The surface this binder covers is a largely helical face of the target, a DUF1801 domain-containing protein from Rasiella rasia. Acidic side chains, mostly glutamates, stud the face, with leucine, valine and tyrosine side chains between them. A good partner therefore has two jobs: to answer negative charge and to cover greasy patches. Every structure and every effect on binding described here is a reasonable guess from computation, not a laboratory measurement.

Target sequence: MNPAEQYILEKPEPFRSMLLEVQVYIEQTLPDFDLLYKWRLPIYYSEDCPICYLNVTKGYLDVCFWARTAFNVHLDVLIAEKRKFVKSLRYYKPEDIDGKILIECLEEAYRTKTKGFTAG

The binder is a minibinder of 72 residues, built from helices joined by short loops.

Starting binder sequence: MKKKKKLLKYLEKFFSGFKNPKRQARRAYNYYKYLRKKGYSPKEAFKKVKEEYLSLFARKEVKKVIKELKKQ

Folding the sequences together gives this model.
Amino acid sequence: MNPAEQYILEKPEPFRSMLLEVQVYIEQTLPDFDLLYKWRLPIYYSEDCPICYLNVTKGYLDVCFWARTAFNVHLDVLIAEKRKFVKSLRYYKPEDIDGKILIECLEEAYRTKTKGFTAG
Amino acid sequence: MKKKKKLLKYLEKFFSGFKNPKRQARRAYNYYKYLRKKGYSPKEAFKKVKEEYLSLFARKEVKKVIKELKKQ
């Protein structure tokens, strides 16, 4: 079993179900992708460019995008904190998942993707 | 082995209208195996896979978005 898949299936509910739902949106939205496991986290890449990673911590699921300079959607909803190039959608419960916002962020991350932010 | 192949072919047919049907079938099967290791019977494990994973692809919102993406 892919270590990224193991990470997801080992999470307690409600986060396992939330991860599975988010993965449906990611894998049906991106034109192409590879799911890798780096730094103990599932990471989606396309054409050798990192797109987003999935992180479950302290009662929420973060869908974390590499939001490059040209990335320009939903900036009012995305959480940056002290991260320079990463902005996240943060979900505490399944009802927080807005599929349209998630898809629009995925499309933007894909459109603005660059190589080399995290070397594989 | 023969039961595994039969289930995977069924799941691939379910996903035929979506991107990467073989991958999605393998993911659904891996969730089934995970549930079996947790002690669910074959019938209960497959019921949970249908309710918790396959149903995500059947949602109106997901189908609508995928249809819009196919226009591009």
């Amino acid at each position: 079993m892919n270590p990224a898949e193991q990470y997801i299936l080992e999470k307690p509910e409600p986060f396992r179900s939330m991860l599975l739902e988010v993965q449906v949106y990611i894998e049906q939205t991106l034109p192409d992708f590879d799911l890798l496991y780096k730094w103990r986290l599932p990471i989606y890449y396309s054409e050798d460019c990192p797109i987003c990673y999935l992180n479950v911590t302290k009662g929420y699921l973060d869908v974390c995008f590499w939001a490059r300079t040209a990335f320009n959607v939903h900036l009012d909803v995305l959480i940056a904190e002290k991260r320079k190039f990463v902005k996240s959608l943060r979900y505490y419960k399944p009802e927080d998942i807005d599929g349209k916002i998630l898809i629009e962020c995925l499309e933007e991350a894909y459109r603005t993707k660059t190589k080399g932010f995290t070397a594989g | 082995m023969k039961k595994k192949k039969k289930l995977l072919k069924y799941l691939e047919k379910f996903f035929s209208g979506f991107k990467n049907p073989k991958r999605q079938a393998r993911r659904a099967y891996n969730y089934y195996k995970y549930l079996r290791k947790k002690g669910y019977s074959p019938k209960e494990a497959f019921k949970k896979v249908k309710e918790e994973y396959l149903s995500l692809f059947a949602r109106k919102e997901v189908k609508k978005v995928i249809k819009e993406l196919k226009k591009q």

In the starting model, the binder's helix 2 lies along the acidic part of the face. There Arg23 and Arg27 form salt bridges with target Glu27, Asn30 hydrogen-bonds to target Glu5, and Tyr31 and Tyr34 reach target Leu9. Helix 3 supplies Leu56 and Phe57, which cover target Val24, while Arg59, in the loop that follows, pairs with target Glu21. Helix 4 adds Val62 against target Tyr25 and Val65 against target Ile103. Each design below changes one residue of the parent sequence, which is the best version so far.

**Design 1: Gln24→Met**

The mutation is Gln24→Met, in helix 2. In the parent sequence, Gln24 hydrogen-bonds to target Glu27. With Gln24→Met, the binder appears, in the model, to bind the target less tightly, and the parent sequence stays as it is. Met24 only grazes target Gln28. Nearby, Arg23 loses its salt bridge with target Glu27, while Arg27 gains one with target Glu5. A likely reason is that methionine's side chain cannot replace the hydrogen bond to an acidic residue.

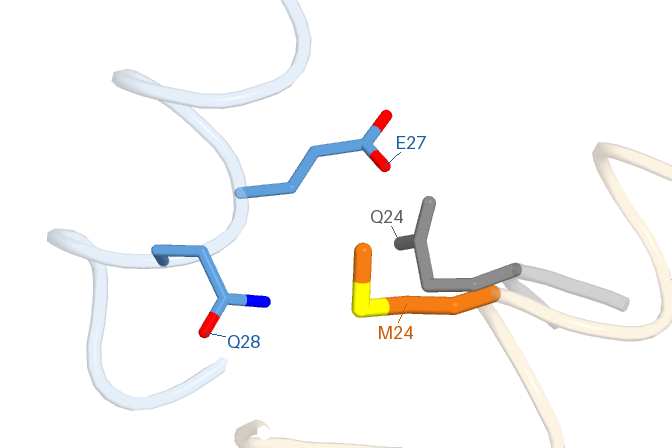
Close-up of Gln24→Met, with the old side chain in gray, the new one in orange, and target residues Glu27 and Gln28 in blue. Here and below, any dashes link polar atoms that lie close in one sampled model; only those that persist from model to model count as bonds in the text.

**Design 2: Arg59→Glu**

Arg59 sits in the loop between helices 3 and 4, where it forms a salt bridge with target Glu21. The mutation Arg59→Glu reverses its charge. Applied to this binder, it is predicted to be strongly detrimental to binding the target, so the parent sequence is kept. The model no longer settles on a reliable placement for the binder, and no new contacts can be read from it. The probable cause is repulsion: a glutamate here would face another glutamate.

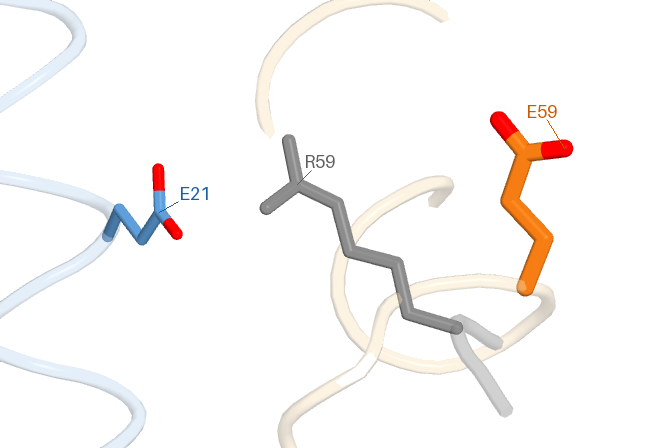
Close-up of Arg59→Glu, with target residue Glu21.

**Design 3: Tyr31→Asp**

Tyr31, in helix 2, lies against target Leu9 and Leu20. The mutation Tyr31→Asp swaps its aromatic ring for a short, charged side chain. Annotation for Tyr31→Asp: predicted affinity-reducing, by a plain margin. The parent sequence does not change. Asp31 gains a salt bridge with target Arg16 and still touches Leu9, but contact with Leu20 is gone. Arg27 and Phe57 also lose contacts. The new salt bridge presumably does not repay the lost aromatic surface.

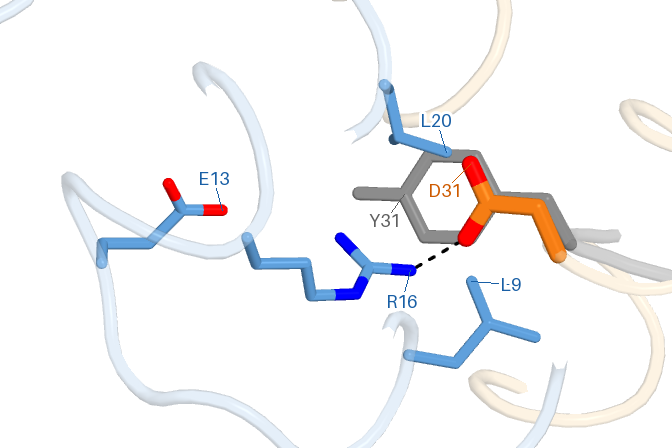
Close-up of Tyr31→Asp, with target residues Leu9, Glu13, Arg16 and Leu20.

**Design 4: Arg27→Tyr**

Arg27, in helix 2, makes a salt bridge with target Glu27 and a hydrogen bond to target Gln23, and lies against both. The mutation is Arg27→Tyr. Introduce it and what you get is a predicted improvement in binding, so Tyr27 joins the parent sequence. Tyr27 covers target Glu5, Gln23 and Glu27, and hydrogen-bonds to Glu27. A full charge seems unnecessary here, perhaps because tyrosine combines a broad ring with a polar hydroxyl.

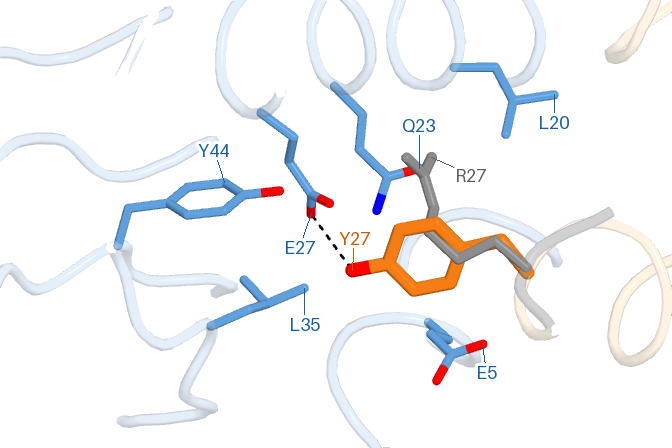
Close-up of Arg27→Tyr, with target residues Glu5, Leu20, Gln23, Glu27, Leu35 and Tyr44.

**Design 5: Leu56→Ala**

Leu56, in helix 3, nestles against target Leu20, Glu21 and Val24. The mutation Leu56→Ala trims it to a single methyl group. With Leu56→Ala applied, binding to the target is presumably much reduced, and the parent sequence, with Tyr27, remains. Ala56 makes only marginal contact with Glu21. The simplest inference is that alanine is too small to cover the greasy patch that leucine fills.

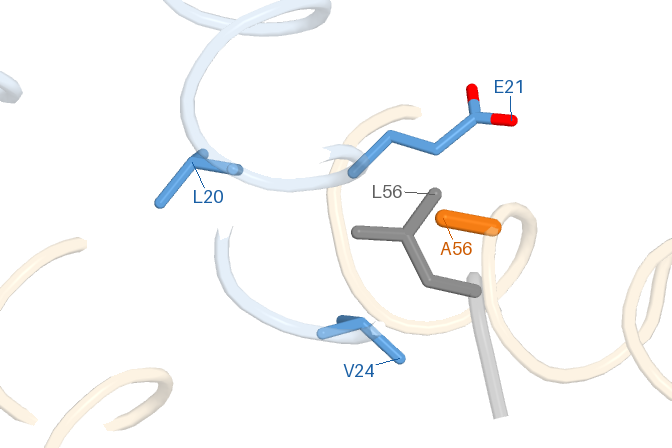
Close-up of Leu56→Ala, with target residues Leu20, Glu21 and Val24.

**Design 6: Val62→Leu**

Val62, in helix 4, rests on target Tyr25. The mutation Val62→Leu keeps the side chain greasy but makes it larger. With Val62→Leu, the binder appears, by prediction, to bind the target far less tightly, and the parent sequence stands. Leu62 still rests on Tyr25. Elsewhere, Gln24 loses its hydrogen bond to target Glu27, and Leu56 loses target Val24. The extra bulk may disturb the fit, though the contacts alone do not account for so large a drop.

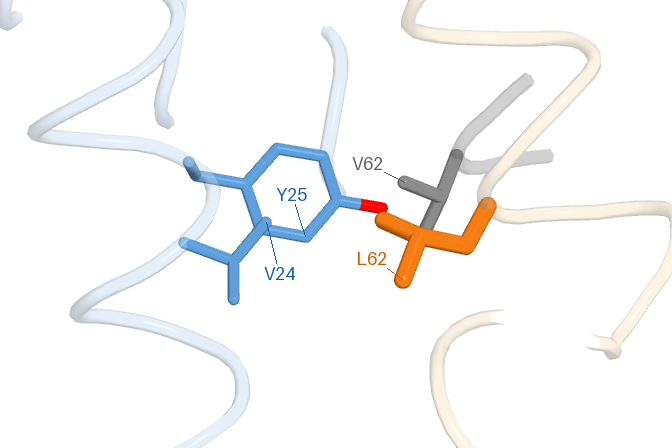
Close-up of Val62→Leu, with target residues Val24 and Tyr25.

**Design 7: Asn30→Ser**

Asn30, in helix 2, touches target Met1 and hydrogen-bonds to target Glu5. The mutation is Asn30→Ser, to a smaller polar residue. Applied to this binder, it is predicted to be detrimental to binding the target, and Asn30 stays in the parent sequence. Ser30 keeps the hydrogen bond to Glu5 but loses Met1. Arg23 and Val62 each lose a packing contact as well. Serine's smaller size plausibly explains the missing contact with Met1.

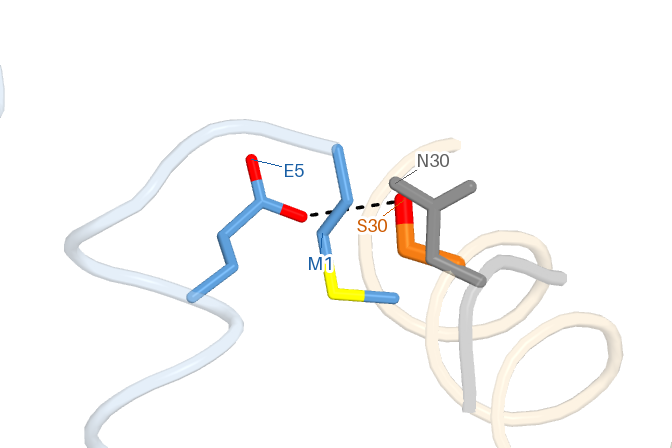
Close-up of Asn30→Ser, with target residues Met1 and Glu5.

**Design 8: Arg59→Tyr**

This design returns to Arg59, the loop residue paired with target Glu21, with the mutation Arg59→Tyr. Annotation for Arg59→Tyr: predicted strongly affinity-reducing. Arg59 stays. Tyr59 holds no steady contact with the target, although Tyr27 gains a hydrogen bond to target Gln23. Tyrosine is neutral and cannot form the salt bridge, which is the likeliest reason for the loss.

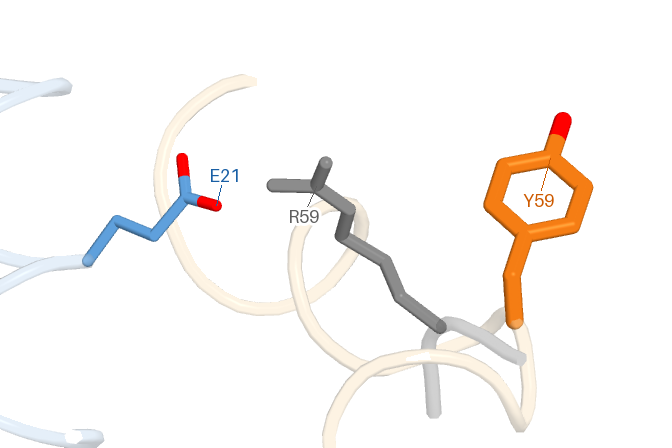
Close-up of Arg59→Tyr, with target residue Glu21.

**Design 9: Arg23→Asn**

Arg23, in helix 2, forms a salt bridge with target Glu27 and lies against both Glu27 and Phe33. The mutation is Arg23→Asn. Introduce it and what you get is a large predicted decline in binding, so the parent sequence is unchanged. Asn23 hydrogen-bonds to Glu27 but no longer reaches Phe33. Asparagine is shorter and uncharged, and a hydrogen bond alone appears to be a poor substitute for arginine's charge and length.

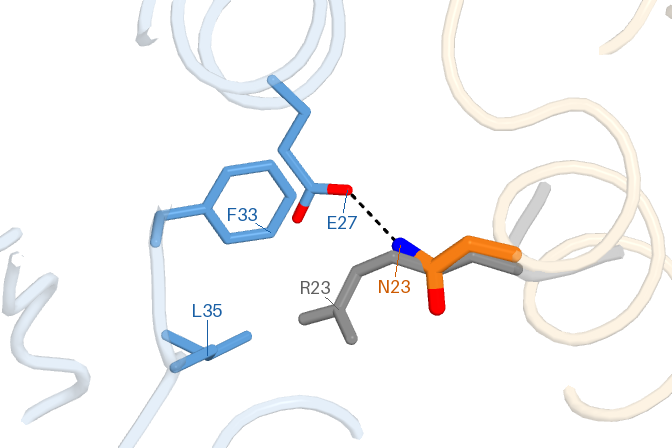
Close-up of Arg23→Asn, with target residues Glu27, Phe33 and Leu35.

**Design 10: Tyr31→Glu**

In the current parent sequence, Tyr31 lies against target Leu9 and Arg16 and hydrogen-bonds to Arg16. The mutation Tyr31→Glu offers a longer acid than the aspartate of Design 3. With Tyr31→Glu applied, binding to the target is presumably much reduced, and Tyr31 is retained. Glu31 does form a salt bridge with Arg16 and still touches Leu9, but Tyr53 and Leu56 both lose target Leu20. As with aspartate, pairing with Arg16 does not seem to make up for the missing ring.

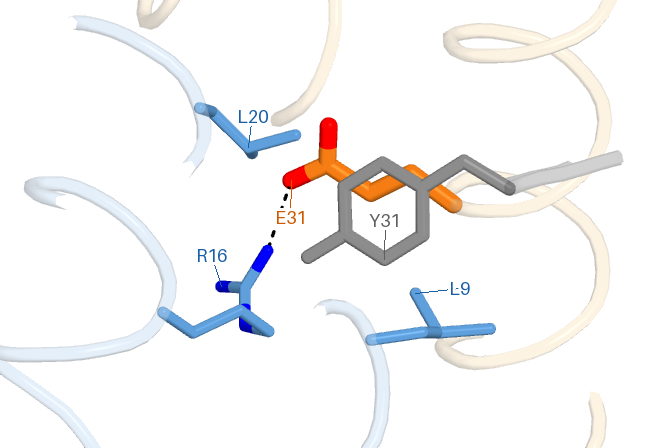
Close-up of Tyr31→Glu, with target residues Leu9, Arg16 and Leu20.

**Design 11: Asn30→Leu**

Asn30 again touches target Met1 and hydrogen-bonds to target Glu5. The mutation Asn30→Leu replaces a polar side chain with a greasy one. With Asn30→Leu, the binder appears, in the model, to bind the target far less tightly, and the parent sequence keeps Asn30. Leu30 covers Met1 and Leu9, while Tyr34 loses its own contact with Leu9. Leucine cannot hydrogen-bond to Glu5, and the added greasy contact presumably does not compensate.

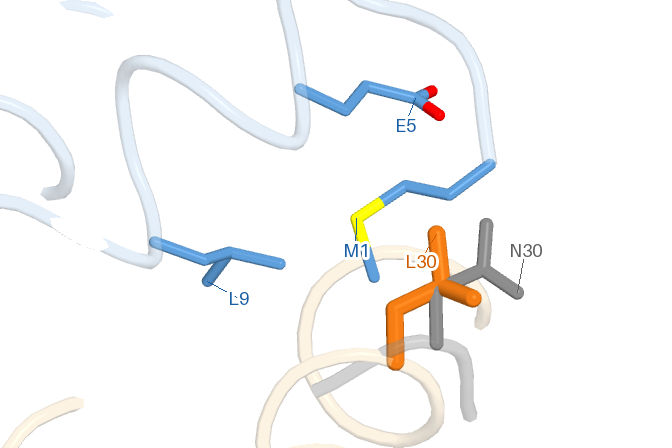
Close-up of Asn30→Leu, with target residues Met1, Glu5 and Leu9.

**Design 12: Leu56→Arg**

Leu56 covers target Leu20, Glu21 and Val24. The mutation Leu56→Arg places a positive charge beside Glu21. Applied to this binder, it is predicted to be strongly detrimental to binding the target, so Leu56 stays. Arg56 does form a salt bridge with Glu21, but its contacts with Leu20 and Val24 vanish, and Val62 loses target Tyr25. Covering the greasy neighbors seems to matter more here than pairing with the acid.

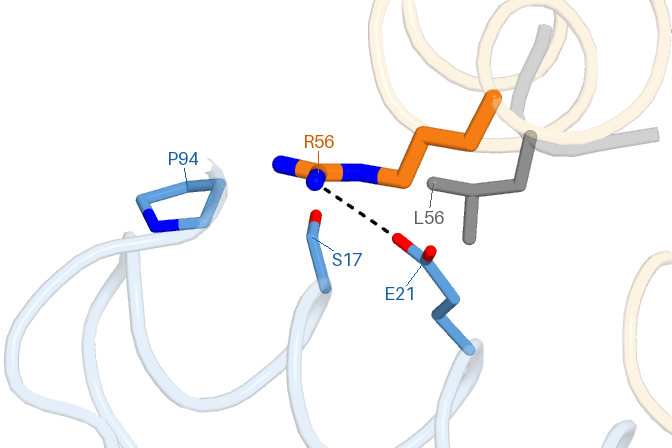
Close-up of Leu56→Arg, with the old binder laid onto the new pose and target residues Ser17, Glu21 and Pro94.

**Design 13: Phe18→Val**

Phe18 sits in the loop before helix 2 and only brushes target Gln28. The mutation is Phe18→Val. Annotation for Phe18→Val: predicted affinity-neutral. The parent sequence keeps Phe18. Val18 makes the same faint contact with Gln28, which fits the absence of any clear change.

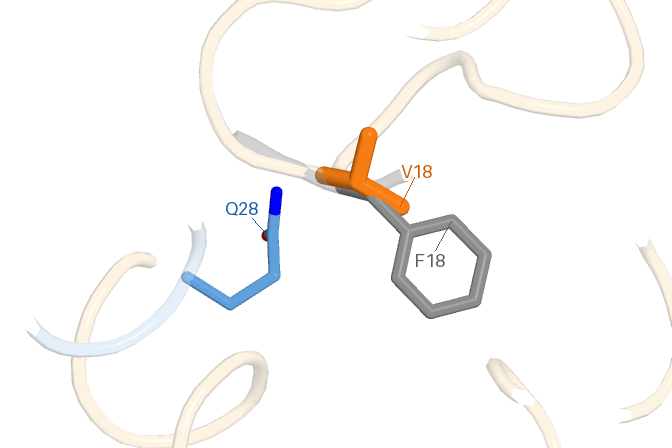
Close-up of Phe18→Val, with target residue Gln28.

**Design 14: Lys19→Tyr**

Lys19, in the same loop, lies against target Gln28 and hydrogen-bonds to it through its own backbone. Its side chain also hydrogen-bonds to the target's backbone at Leu30 and Pro31. The mutation is Lys19→Tyr. Introduce it and what you get is no clear predicted shift in binding, and the parent sequence keeps Lys19. Tyr19 retains both contacts with Gln28 but loses the side-chain bonds, which therefore seem to contribute little.

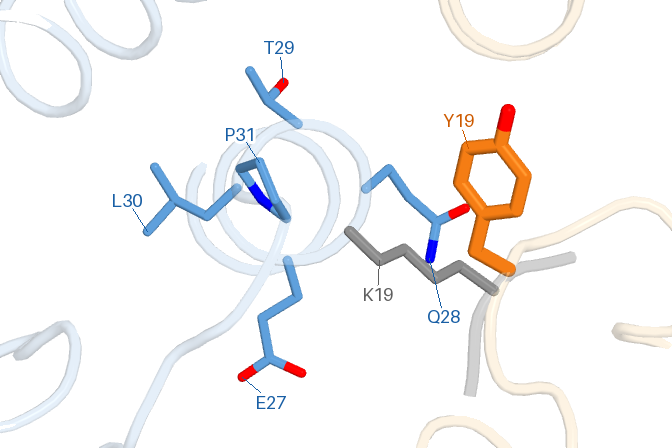
Close-up of Lys19→Tyr, with target residues Glu27, Gln28, Thr29, Leu30 and Pro31.

**Design 15: Arg23→Ile**

Arg23 still pairs with target Glu27 and lies against Phe33. The mutation Arg23→Ile removes its charge and polarity together. With Arg23→Ile applied, binding to the target is presumably much reduced, so Arg23 remains. Ile23 scarcely meets Glu27, and Leu56 loses target Val24. An uncharged, greasy side chain has no way to pair with the glutamate, which probably explains much of the loss.

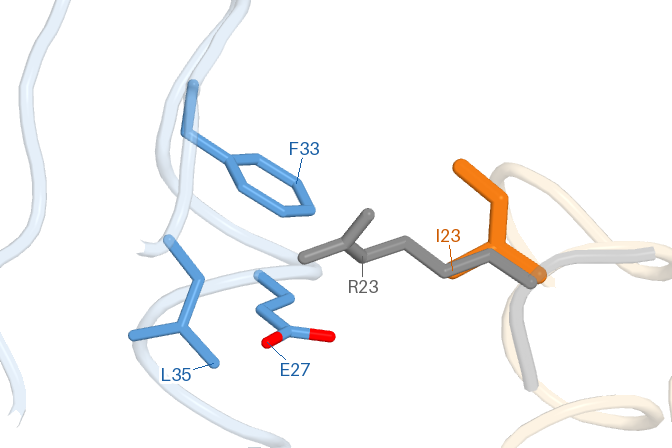
Close-up of Arg23→Ile, with target residues Glu27, Phe33 and Leu35.

**Design 16: Phe18→Leu**

Phe18, still only brushing target Gln28, is changed once more, by the mutation Phe18→Leu. With Phe18→Leu, the binder appears, by prediction, to bind the target more tightly, and Leu18 enters the parent sequence. Leu18 now lies firmly against Gln28, and Val62 gains target Glu21. Gln24 loses its hydrogen bond to target Glu27, and Leu56 loses target Val24, yet the prediction still improves. Leucine's size and shape may simply suit this spot better than phenylalanine or valine.

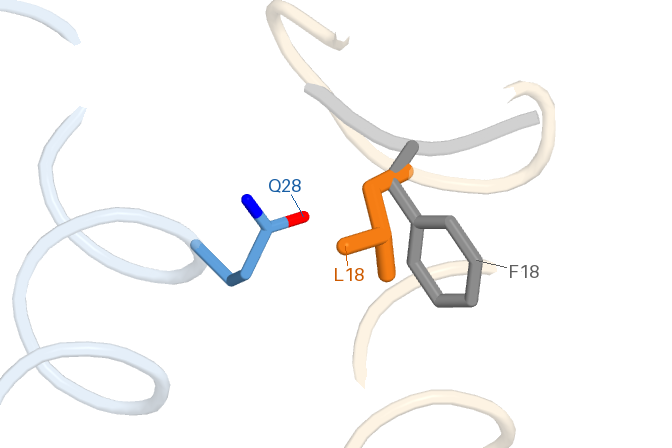
Close-up of Phe18→Leu, with target residue Gln28.

**The best design and its lessons**

The best design is the last one, which carries Arg27→Tyr and Phe18→Leu. It is predicted to bind far better than the starting binder, and the model is confident of its interface.

Final binder sequence: MKKKKKLLKYLEKFFSGLKNPKRQARYAYNYYKYLRKKGYSPKEAFKKVKEEYLSLFARKEVKKVIKELKKQ

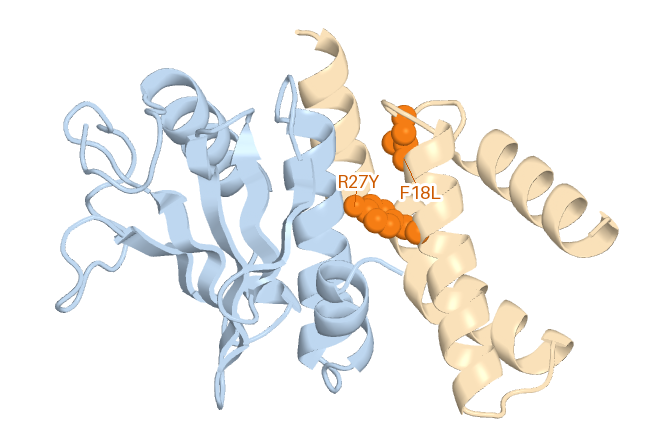
The whole final complex, with the target in pale blue, the binder in pale orange, and the side chains that differ from the start, Leu18 and Tyr27, as orange spheres.

The predictions favor a binder that matches this target's acids and greasy patches position by position. At binder positions 23 and 59 they favor arginine, facing target Glu27 and Glu21 respectively. Neutral replacements fare much worse at both, as does a reversed charge at 59. Yet positive charge is not a general answer: at position 27 tyrosine is preferred to arginine, and at position 56 arginine is far worse than leucine, even though it pairs with Glu21.

Position 56 calls for a side chain both greasy and large enough to cover target Leu20 and its neighbors. Position 31 favors tyrosine, since both acids tried there lose ground despite pairing with target Arg16. Position 30 favors asparagine, which is polar and larger than serine. At position 24, glutamine is preferred to methionine, the only alternative tried, though its hydrogen bond is absent from the final model.

Size needs care at the edges. Position 62 favors valine over leucine, for reasons the contacts leave unclear, while position 18 favors leucine over both phenylalanine and valine. Position 19 tolerates lysine or tyrosine. Tyr34, Tyr53, Phe57, Val65 and Leu69 also touch the target in the final model, but none of them is varied here, so their importance remains open.